# An acylphosphatase and a nanobody: reading an interface swap by swap

An aspartate on a helix of *Methanolacinia* acylphosphatase formed the hub of this binding site, where a nanobody's third binding loop, CDR3, offered it hydrogen bonds from both backbone and side chain.

The target sequence was: MAMAQDTDASGITEEQTPRLKTIEAYVTGKVQGVGFRACVRRIASQLSITGEVMNLEDGRVCIRASGDDIIIDKFLSSLQECPRAHIRDIDIYEKEPMDYEDFEIVRVY

The starting nanobody was: QVQLVESGGGLVQVGGSLRLSCVVSGSLFFIMTAGWYRQAPGKRREMVADIDKYGTTNYAGSVKGRFTISRDNAKKTSYLQMNNVKPEDTGVYYCRLYLLGSYWGQGTQVTVSS

In silico complex, binder last:
């Protein structure tokens, strides 16, 4: 569709250059003990998203993801397809861009 | 891929009502902000209304009190109820969804006639 070029009047947009973003997402729901982190890593690898995923002591899953903003949106959308998991909400915080070499499941102590 | 399909546009008489719908394909609708924008001939595209995942709404001053935005997460649909329409409401109405990126529909024409 050539109808809309999303030009943000308040910001600088490089339309021809992918914008690297880093987010920290907190996933609430039935997301621990159901194979969710492995599913997250698999989807991230398929979409070339780098970052990390970890279980939190409060029952949430934290995902740190770096990539193009549209690809990160697709990554987050794809998490709904993870078997046995049930996502009730995702809280997303944009962070300073960070370089990750791959996508790893990590432990938080 | 997020895809948006607008419907409900058309011809409406001054003072009449029209309801626009935007059906979204994709599993993340429930956390996205949904909006409606419009563009009259020769004018810039302008925001009409938006509604976030918590149900918080914002309206352009020119439509406040006459238009209502709403969302139905189960149907992955946002609605723009246009009441007491005026000739200046004529234009192409675009559904917008955004999270990190922005996604736009193809637009639906609304023509207000006397």
């Amino acid at each position: 569709m050539a109808m809309a070029q999303d030009t943000d009047a308040s910001g600088i947009t490089e339309e021809q250059t992918p914008r690297l973003k880093t987010i920290e997402a907190y996933v609430t729901g039935k997301v621990q003990g159901v194979g969710f982190r492995a599913c997250v890593r698999r989807i991230a690898s398929q979409l070339s998203i780098t970052g990390e995923v970890m279980n939190l002591e409060d029952g949430r899953v934290c995902i740190r993801a770096s990539g193009d903003d549209i690809i990160i949106d697709k990554f987050l959308s794809s998490l709904q397809e993870c078997p046995r998991a049930h996502i009730r909400d995702i809280d997303i915080y944009e962070k300073e861009p960070m370089d990750y070499e791959d996508f790893e499941i990590v432990r938080v102590y | 891929q997020v895809q948006l399909v607008e419907s409900g546009g058309g011809l409406v008489q001054v003072g009449g009502s029209l309801r626009l719908s935007c059906v979204v394909s994709g599993s993340l609708f429930f956390i996205m902000t949904a909006g409606w924008y419009r563009q009259a001939p020769g004018k810039r595209r302008e925001m009409v209304a938006d509604i976030d995942k918590y149900g918080t709404t914002n309206y352009a001053g020119s439509v406040k009190g006459r238009f209502t935005i709403s969302r139905d997460n189960a149907k992955k649909t946002s609605y723009l109820q246009m009441n007491n329409v005026k000739p200046e409401d004529t234009g192409v109405y675009y559904c917008r969804l955004y999270l990190l990126g922005s996604y736009w529909g193809q637009g639906t024409q609304v023509t207000v006639s006397s």

Residues are numbered sequentially along each chain, without an antibody numbering scheme. The aspartate was the target's D73. Further along the same helix, its L76 and S77 met the binder's CDR1, while on a neighboring strand its D89 and D91 formed salt bridges with the binder's K53, in CDR2.

All structures and outcomes here are model predictions, untested by experiment. Each trial altered the best design so far, called the current lead, and was compared with it.

## 1. Y103→L

Y103→L was predicted to underperform the current lead, still the starting design, by a wide margin. The CDR3 tyrosine had both rested against the target's D73 and hydrogen-bonded to it. Leucine has neither ring nor hydroxyl, and the variant could not be placed reliably on the target. Either feature may have mattered, and tyrosine stayed.

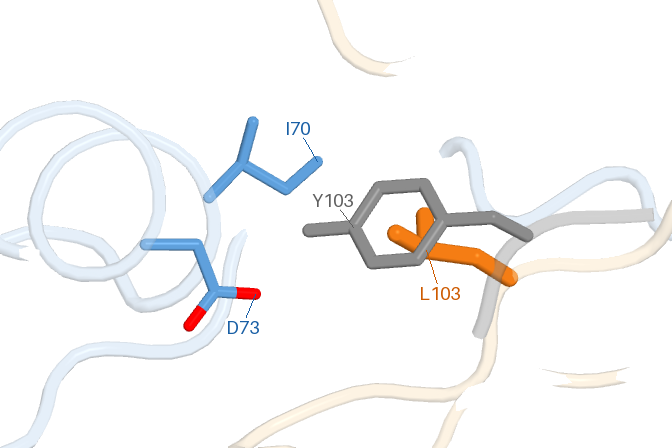
Y103→L near the target's I70 and D73, with the old side chain in gray, the new one in orange and target residues in blue. The close-ups each come from a single predicted structure, whose polar contacts are dashed; only those that persist from model to model count as bonds in the text.

## 2. S27→L

The S27→L variant was computed to bind far more strongly than the current lead, and replaced it. In CDR1, serine had grazed the target's S77 and Q80, and leucine only grazed S77. The neighboring binder residue L28, however, gained a backbone hydrogen bond to S77. The benefit may therefore have been indirect, arising from how the loop sat against the helix.

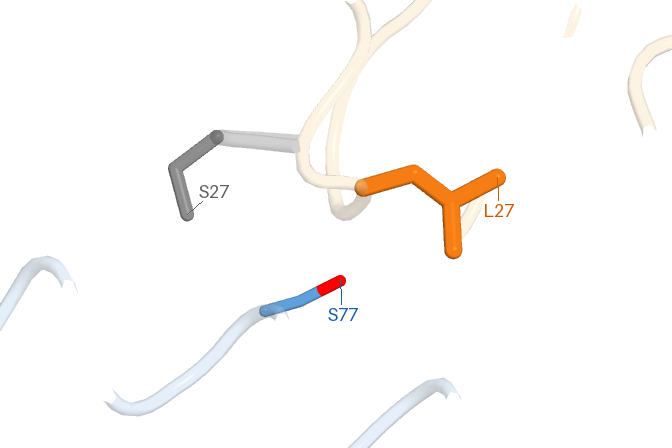
S27→L near the target's S77, with the old binder laid onto the new pose.

## 3. L100→N + S102→M

L100→N + S102→M severely impaired predicted binding and was dropped. In CDR3, L100 had nestled among the target's I23, D69, I72, D73 and E94, with its backbone hydrogen-bonded to D73, while S102 only brushed the target's I70. No dependable pose emerged for the variant. A short, polar asparagine may have filled leucine's place poorly, but the methionine could also have been responsible.

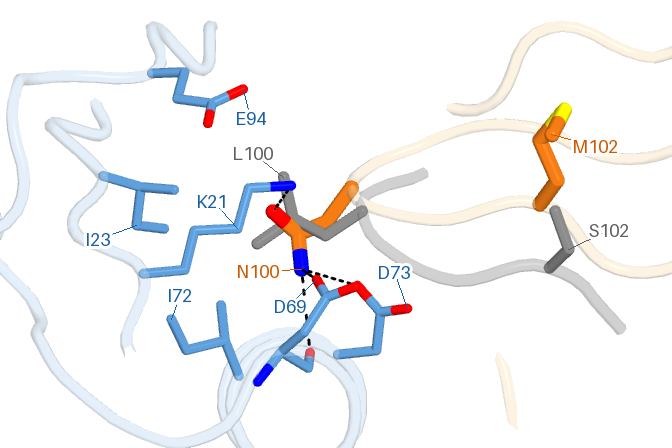
L100→N + S102→M near the target's K21, I23, D69, I72, D73 and E94.

## 4. Y54→R + L100→Y

Y54→R + L100→Y gave what was likely a much poorer binder, and the current lead stood. In CDR2, arginine replaced a hydrogen bond to the target's D91 with a salt bridge. Tyrosine at 100 kept the backbone bond to D73 and reached the target's K21 and I92, but no longer packed on D73 or E94. The pose shifted, and the binder's L99 and Y103 lost packing on D73 and I70, respectively. Crowding by the ring was a plausible cause, although neither swap was tested alone.

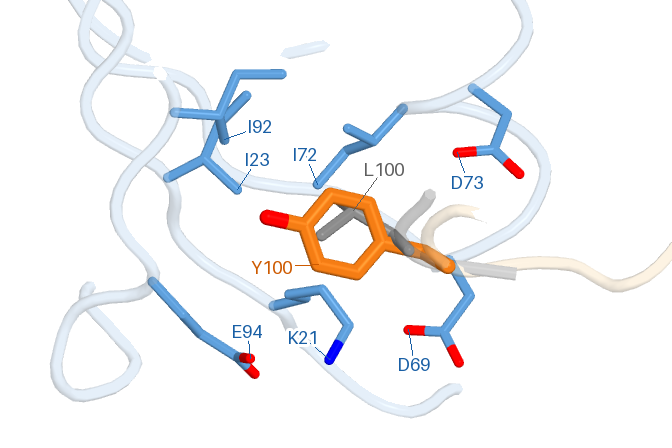
L100→Y among the target's K21, I23, D69, I72, D73, I92 and E94.

## 5. L28→I + G101→S

With L28→I + G101→S, the binder was expected to engage the target more readily, and both swaps were carried forward. Isoleucine preserved leucine's packing on the target's S77 and Q80 and its backbone bond to S77. Serine preserved glycine's backbone bond to D73. Elsewhere, the binder's F30 gained packing on the target's I87, while Y103 lost it on I70. Both new residues restrict the backbone more than their predecessors and might have steadied the loops, but the credit could not be divided.

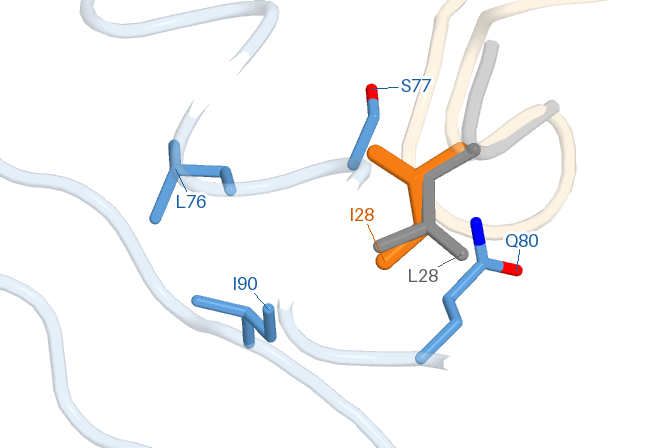
L28→I beside the target's L76, S77, Q80 and I90.

## 6. L100→Q

L100→Q was predicted to preserve affinity, so the current lead kept its leucine. Glutamine gave up packing on the target's I23 and E94, but retained D69, I72 and D73, along with the backbone bond. It also hydrogen-bonded to the target's K21. That bond may have offset the lost packing, suggesting that this position could accept a polar tip on a flexible chain of sufficient reach.

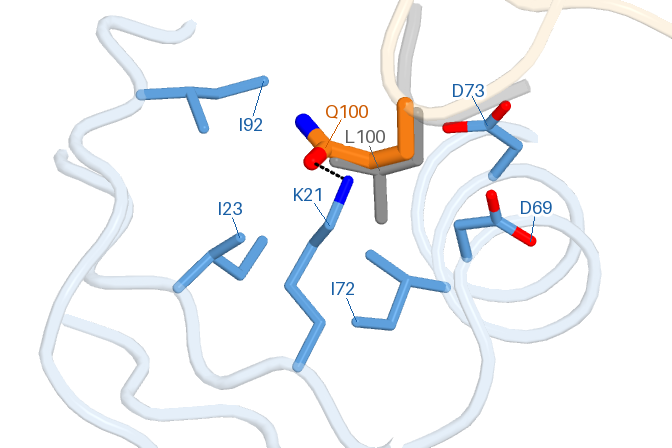
L100→Q among the target's K21, I23, D69, I72 and D73, with the old binder laid onto the new pose.

## 7. S101→T

S101→T fell short of the current lead in the predictions and was set aside. Threonine kept the backbone bond to the target's D73 and added packing on I70, but the binder's adjacent L100 lost contact with the target's D69. The extra methyl group may have nudged a closely fitted loop out of place.

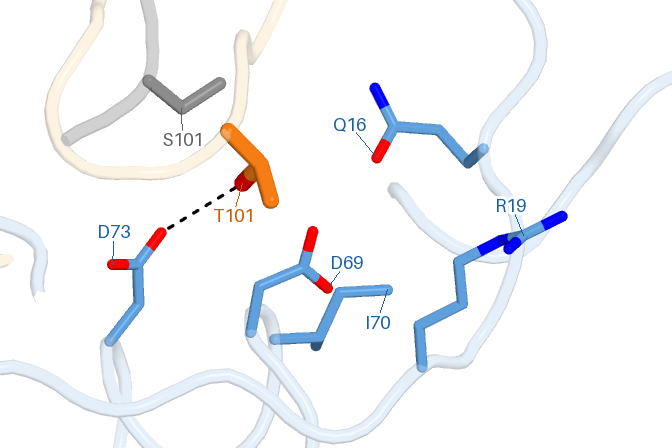
S101→T near the target's D69, I70 and D73.

## 8. I28→E

The I28→E variant was modelled as binding far less strongly, and isoleucine remained. Glutamate still lay against the target's S77 and Q80 and kept the backbone bond to S77. Yet the pose shifted, and the binder's F30 came away from the target's I87. A carboxylate is costly to shield from water, and it probably gained little in return from these uncharged neighbors.

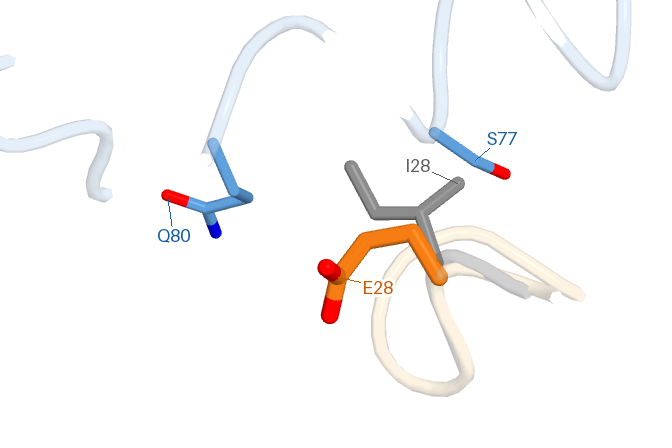
I28→E beside the target's S77 and Q80, with the old binder laid onto the new pose.

## 9. I31→V + Y103→H

I31→V + Y103→H sharply weakened predicted binding and was not kept. Valine in CDR1 still packed on the target's I90, as isoleucine had. Histidine retained a hydrogen bond to D73 but lost tyrosine's packing there. The binder's L100 also lost packing on D73, although S101 gained a hydrogen bond to it. Hydrogen bonds alone may not have sufficed around this aspartate, though the smaller valine could have shared the blame.

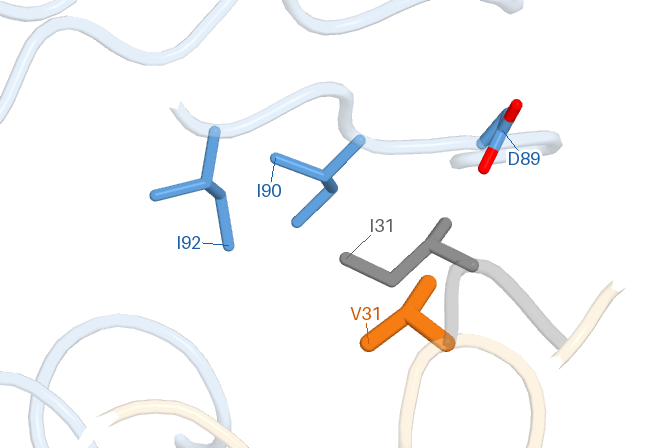
I31→V near the target's D89, I90 and I92.

## 10. L99→I

L99→I likely made a poorer binder than the current lead and went no further. The CDR3 leucine had packed on the target's D73 and I92, whereas isoleucine only skimmed them. A new hydrogen bond from the binder's S101 to the target's D69 did not make up the difference. The two side chains are isomers, so branching closer to the backbone was the probable drawback.

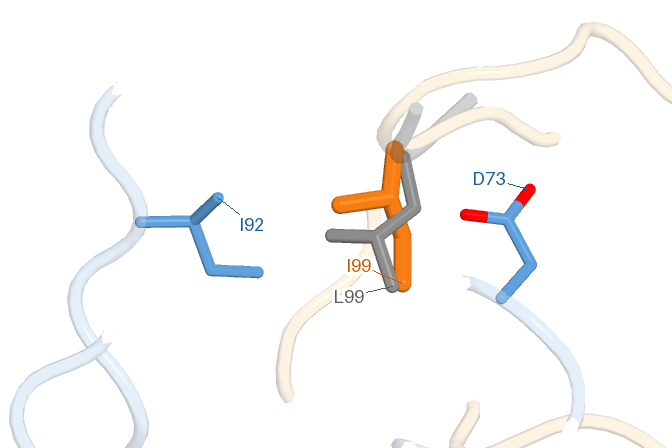
L99→I near the target's D73 and I92, with the old binder laid onto the new pose.

## 11. I28→T

After I28→T, the binder was expected to engage the target much less readily, and the swap was discarded. Threonine kept isoleucine's contacts with the target's S77 and Q80 and added a hydrogen bond to S77. However, the binder's F30 traded the target's I87 for Q80, and L99 lost packing on D73. Taken with the glutamate trial, this suggested that position 28 needed hydrocarbon bulk more than polar bonding.

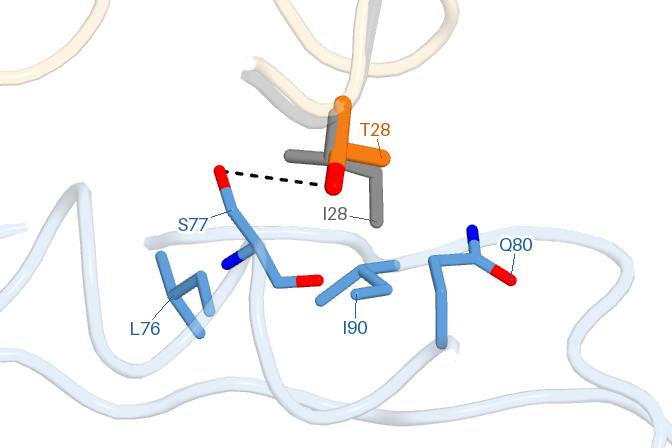
I28→T beside the target's L76, S77, Q80 and I90.

## 12. L100→F + Y103→G

L100→F + Y103→G was predicted to lower affinity greatly, leaving the current lead unchanged. The pair put a rigid ring where leucine had fitted against the target's I23, I72 and their neighbors, and removed the tyrosine side chain that had bonded to D73. The variant's placement was too uncertain to assign contacts. Losing tyrosine might have been enough, as in trial 1, so phenylalanine could not be judged separately.

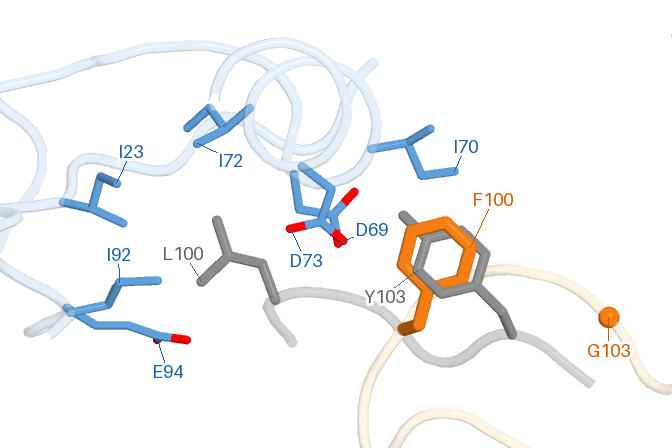
L100→F + Y103→G near the target's I23, I72 and D73, with the variant laid onto the earlier design's pose.

## 13. G26→E

G26→E roughly matched the current lead in the predictions and was not adopted. Glycine in CDR1 had scarcely reached the target's S77, whereas glutamate hydrogen-bonded to it. The binder's L27 and F30 gained packing on the target's Q80, and I28 on L76. In exchange, I28 lost its backbone bond to S77 and F30 lost I87. Gains and losses apparently cancelled.

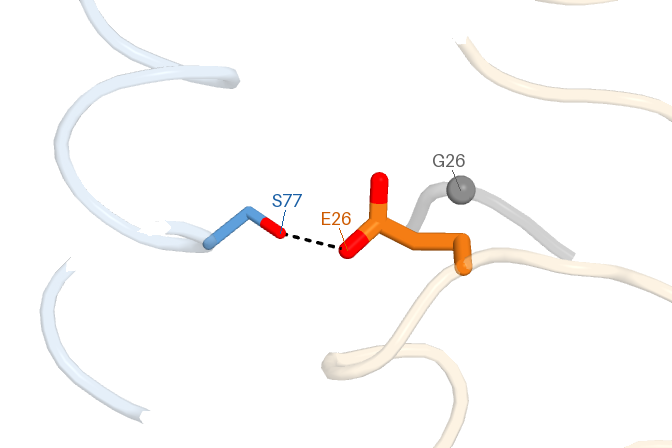
G26→E beside the target's S77.

## 14. Y98→E

The Y98→E variant was computed to bind more strongly and became the current lead. Neither tyrosine nor glutamate at this CDR3 position touched the target consistently, so the contacts did not explain the gain. An effect on the loop's own shape was possible but remained conjecture.

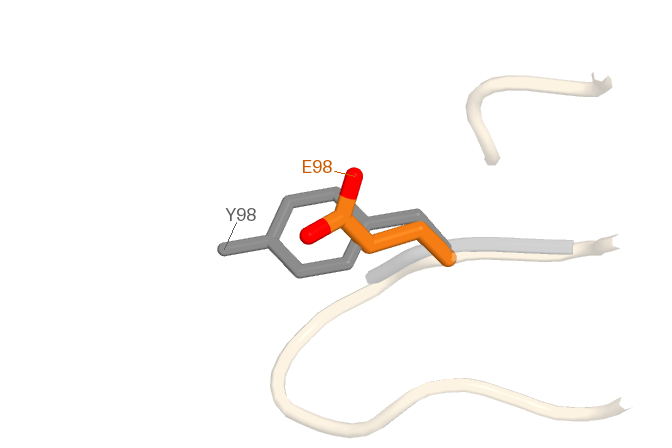
Y98→E, with no target residue close enough to be drawn.

## 15. G26→F + L99→I

G26→F + L99→I impaired predicted binding, and neither swap was retained. Phenylalanine packed on the target's D73 and S77, where glycine had hardly made contact, and this time isoleucine kept leucine's packing on D73 and I92. The pose shifted: the binder's L27 gained the target's Q80 and E81, and I28 gained L76, but I28's backbone bond to S77 and F30's contact with I87 disappeared. Since L99→I had already fared worse alone, phenylalanine was not necessarily at fault.

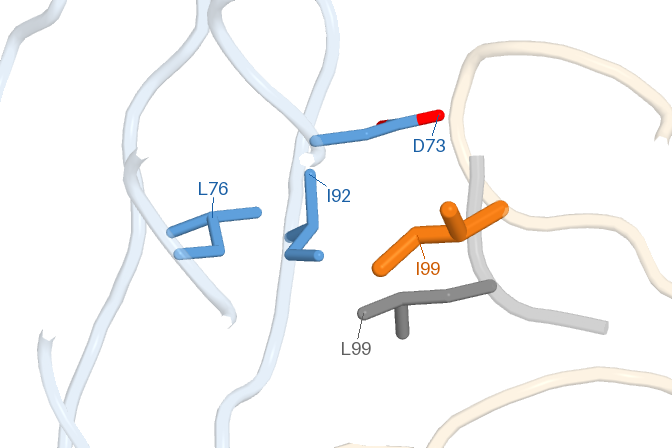
L99→I near the target's D73, L76 and I92.

## 16. Y54→L + S101→N

Y54→L + S101→N likely yielded a poorer binder, so the current lead held. Tyrosine at 54 now only brushed the target's D91, and leucine made no lasting contact. Asparagine kept serine's backbone bond to D73. These small differences did not account for the decline, although a cost for extra bulk at 101 would have agreed with the threonine result.

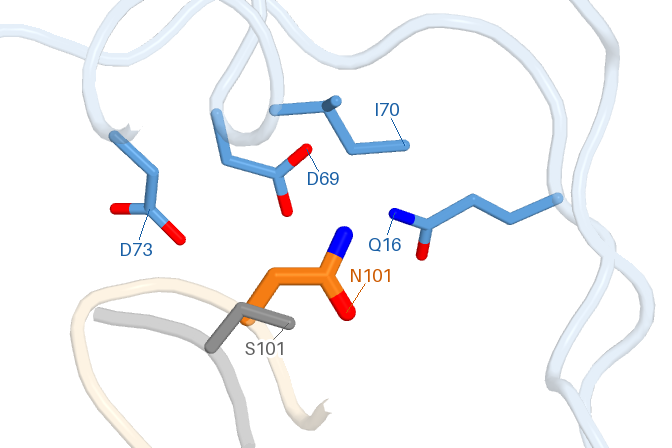
S101→N near the target's Q16, D69, I70 and D73.

## 17. F30→I

With F30→I, the binder was expected to engage the target about as before, and phenylalanine stayed. The CDR1 ring had covered the target's I87 and R88, while isoleucine packed only on R88. Meanwhile, the binder's L27 gained a backbone bond to the target's Q80, and I28 gained packing on I90. These may have compensated, and the I87 contact was evidently not indispensable.

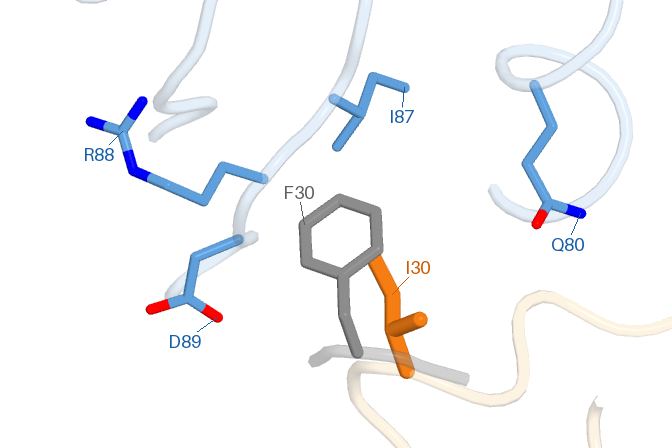
F30→I near the target's Q80, I87, R88 and D89.

## 18. S101→Q

S101→Q was predicted to lower affinity and was not taken up. Glutamine kept the backbone bond to the target's D73, hydrogen-bonded to D69 and packed on I70 and D73, while the binder's L99 gained packing on the target's L76. The richer contacts did not explain the loss. Immobilizing a long, polar side chain may have cost more than they returned.

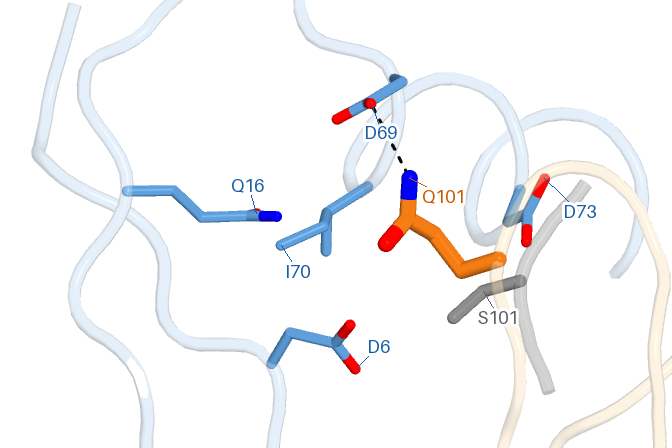
S101→Q near the target's Q16, D69, I70 and D73.

## The final design and the preferences of the site

The best design overall came from trial 14 and carried S27→L + L28→I + Y98→E + G101→S. It was predicted to bind far better than the starting nanobody, with a confidently modelled interface.

Its sequence was: QVQLVESGGGLVQVGGSLRLSCVVSGLIFFIMTAGWYRQAPGKRREMVADIDKYGTTNYAGSVKGRFTISRDNAKKTSYLQMNNVKPEDTGVYYCRLELLSSYWGQGTQVTVSS

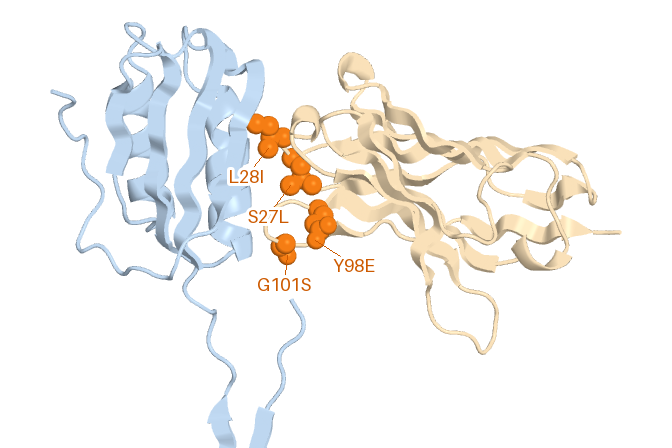
The whole final complex, with the target in pale blue, the binder in pale orange and the side chains that differ from the start as orange spheres.

The predictions favored a close-fitting CDR3 around the target's D73. That meant tyrosine at binder position 103 for both packing and hydrogen bonding, leucine at 99, and backbone bonds from 100 and 101. Position 100 suited leucine or glutamine, while 101 suited a small residue, with serine faring better than threonine or glutamine. Glutamate was favored at 98 for reasons that remained unclear.

In CDR1, the predictions favored leucine at 27 and a branched hydrocarbon at 28, against the target's S77 and Q80. Position 30 accepted phenylalanine or isoleucine against the target's R88. The binder's I31 packed on the target's I90, and K53 paired with D89 and D91 and bonded to the I90 backbone, though neither binder residue was varied alone.

The predictions argued against replacing Y103, putting polar or acidic residues at 28, using isoleucine at 99 or enlarging 101. Asparagine and aromatic rings at 100 were also suspect, though tried only alongside other swaps. Throughout, a snug fit that preserved neighboring contacts appeared to matter more than an added hydrogen bond.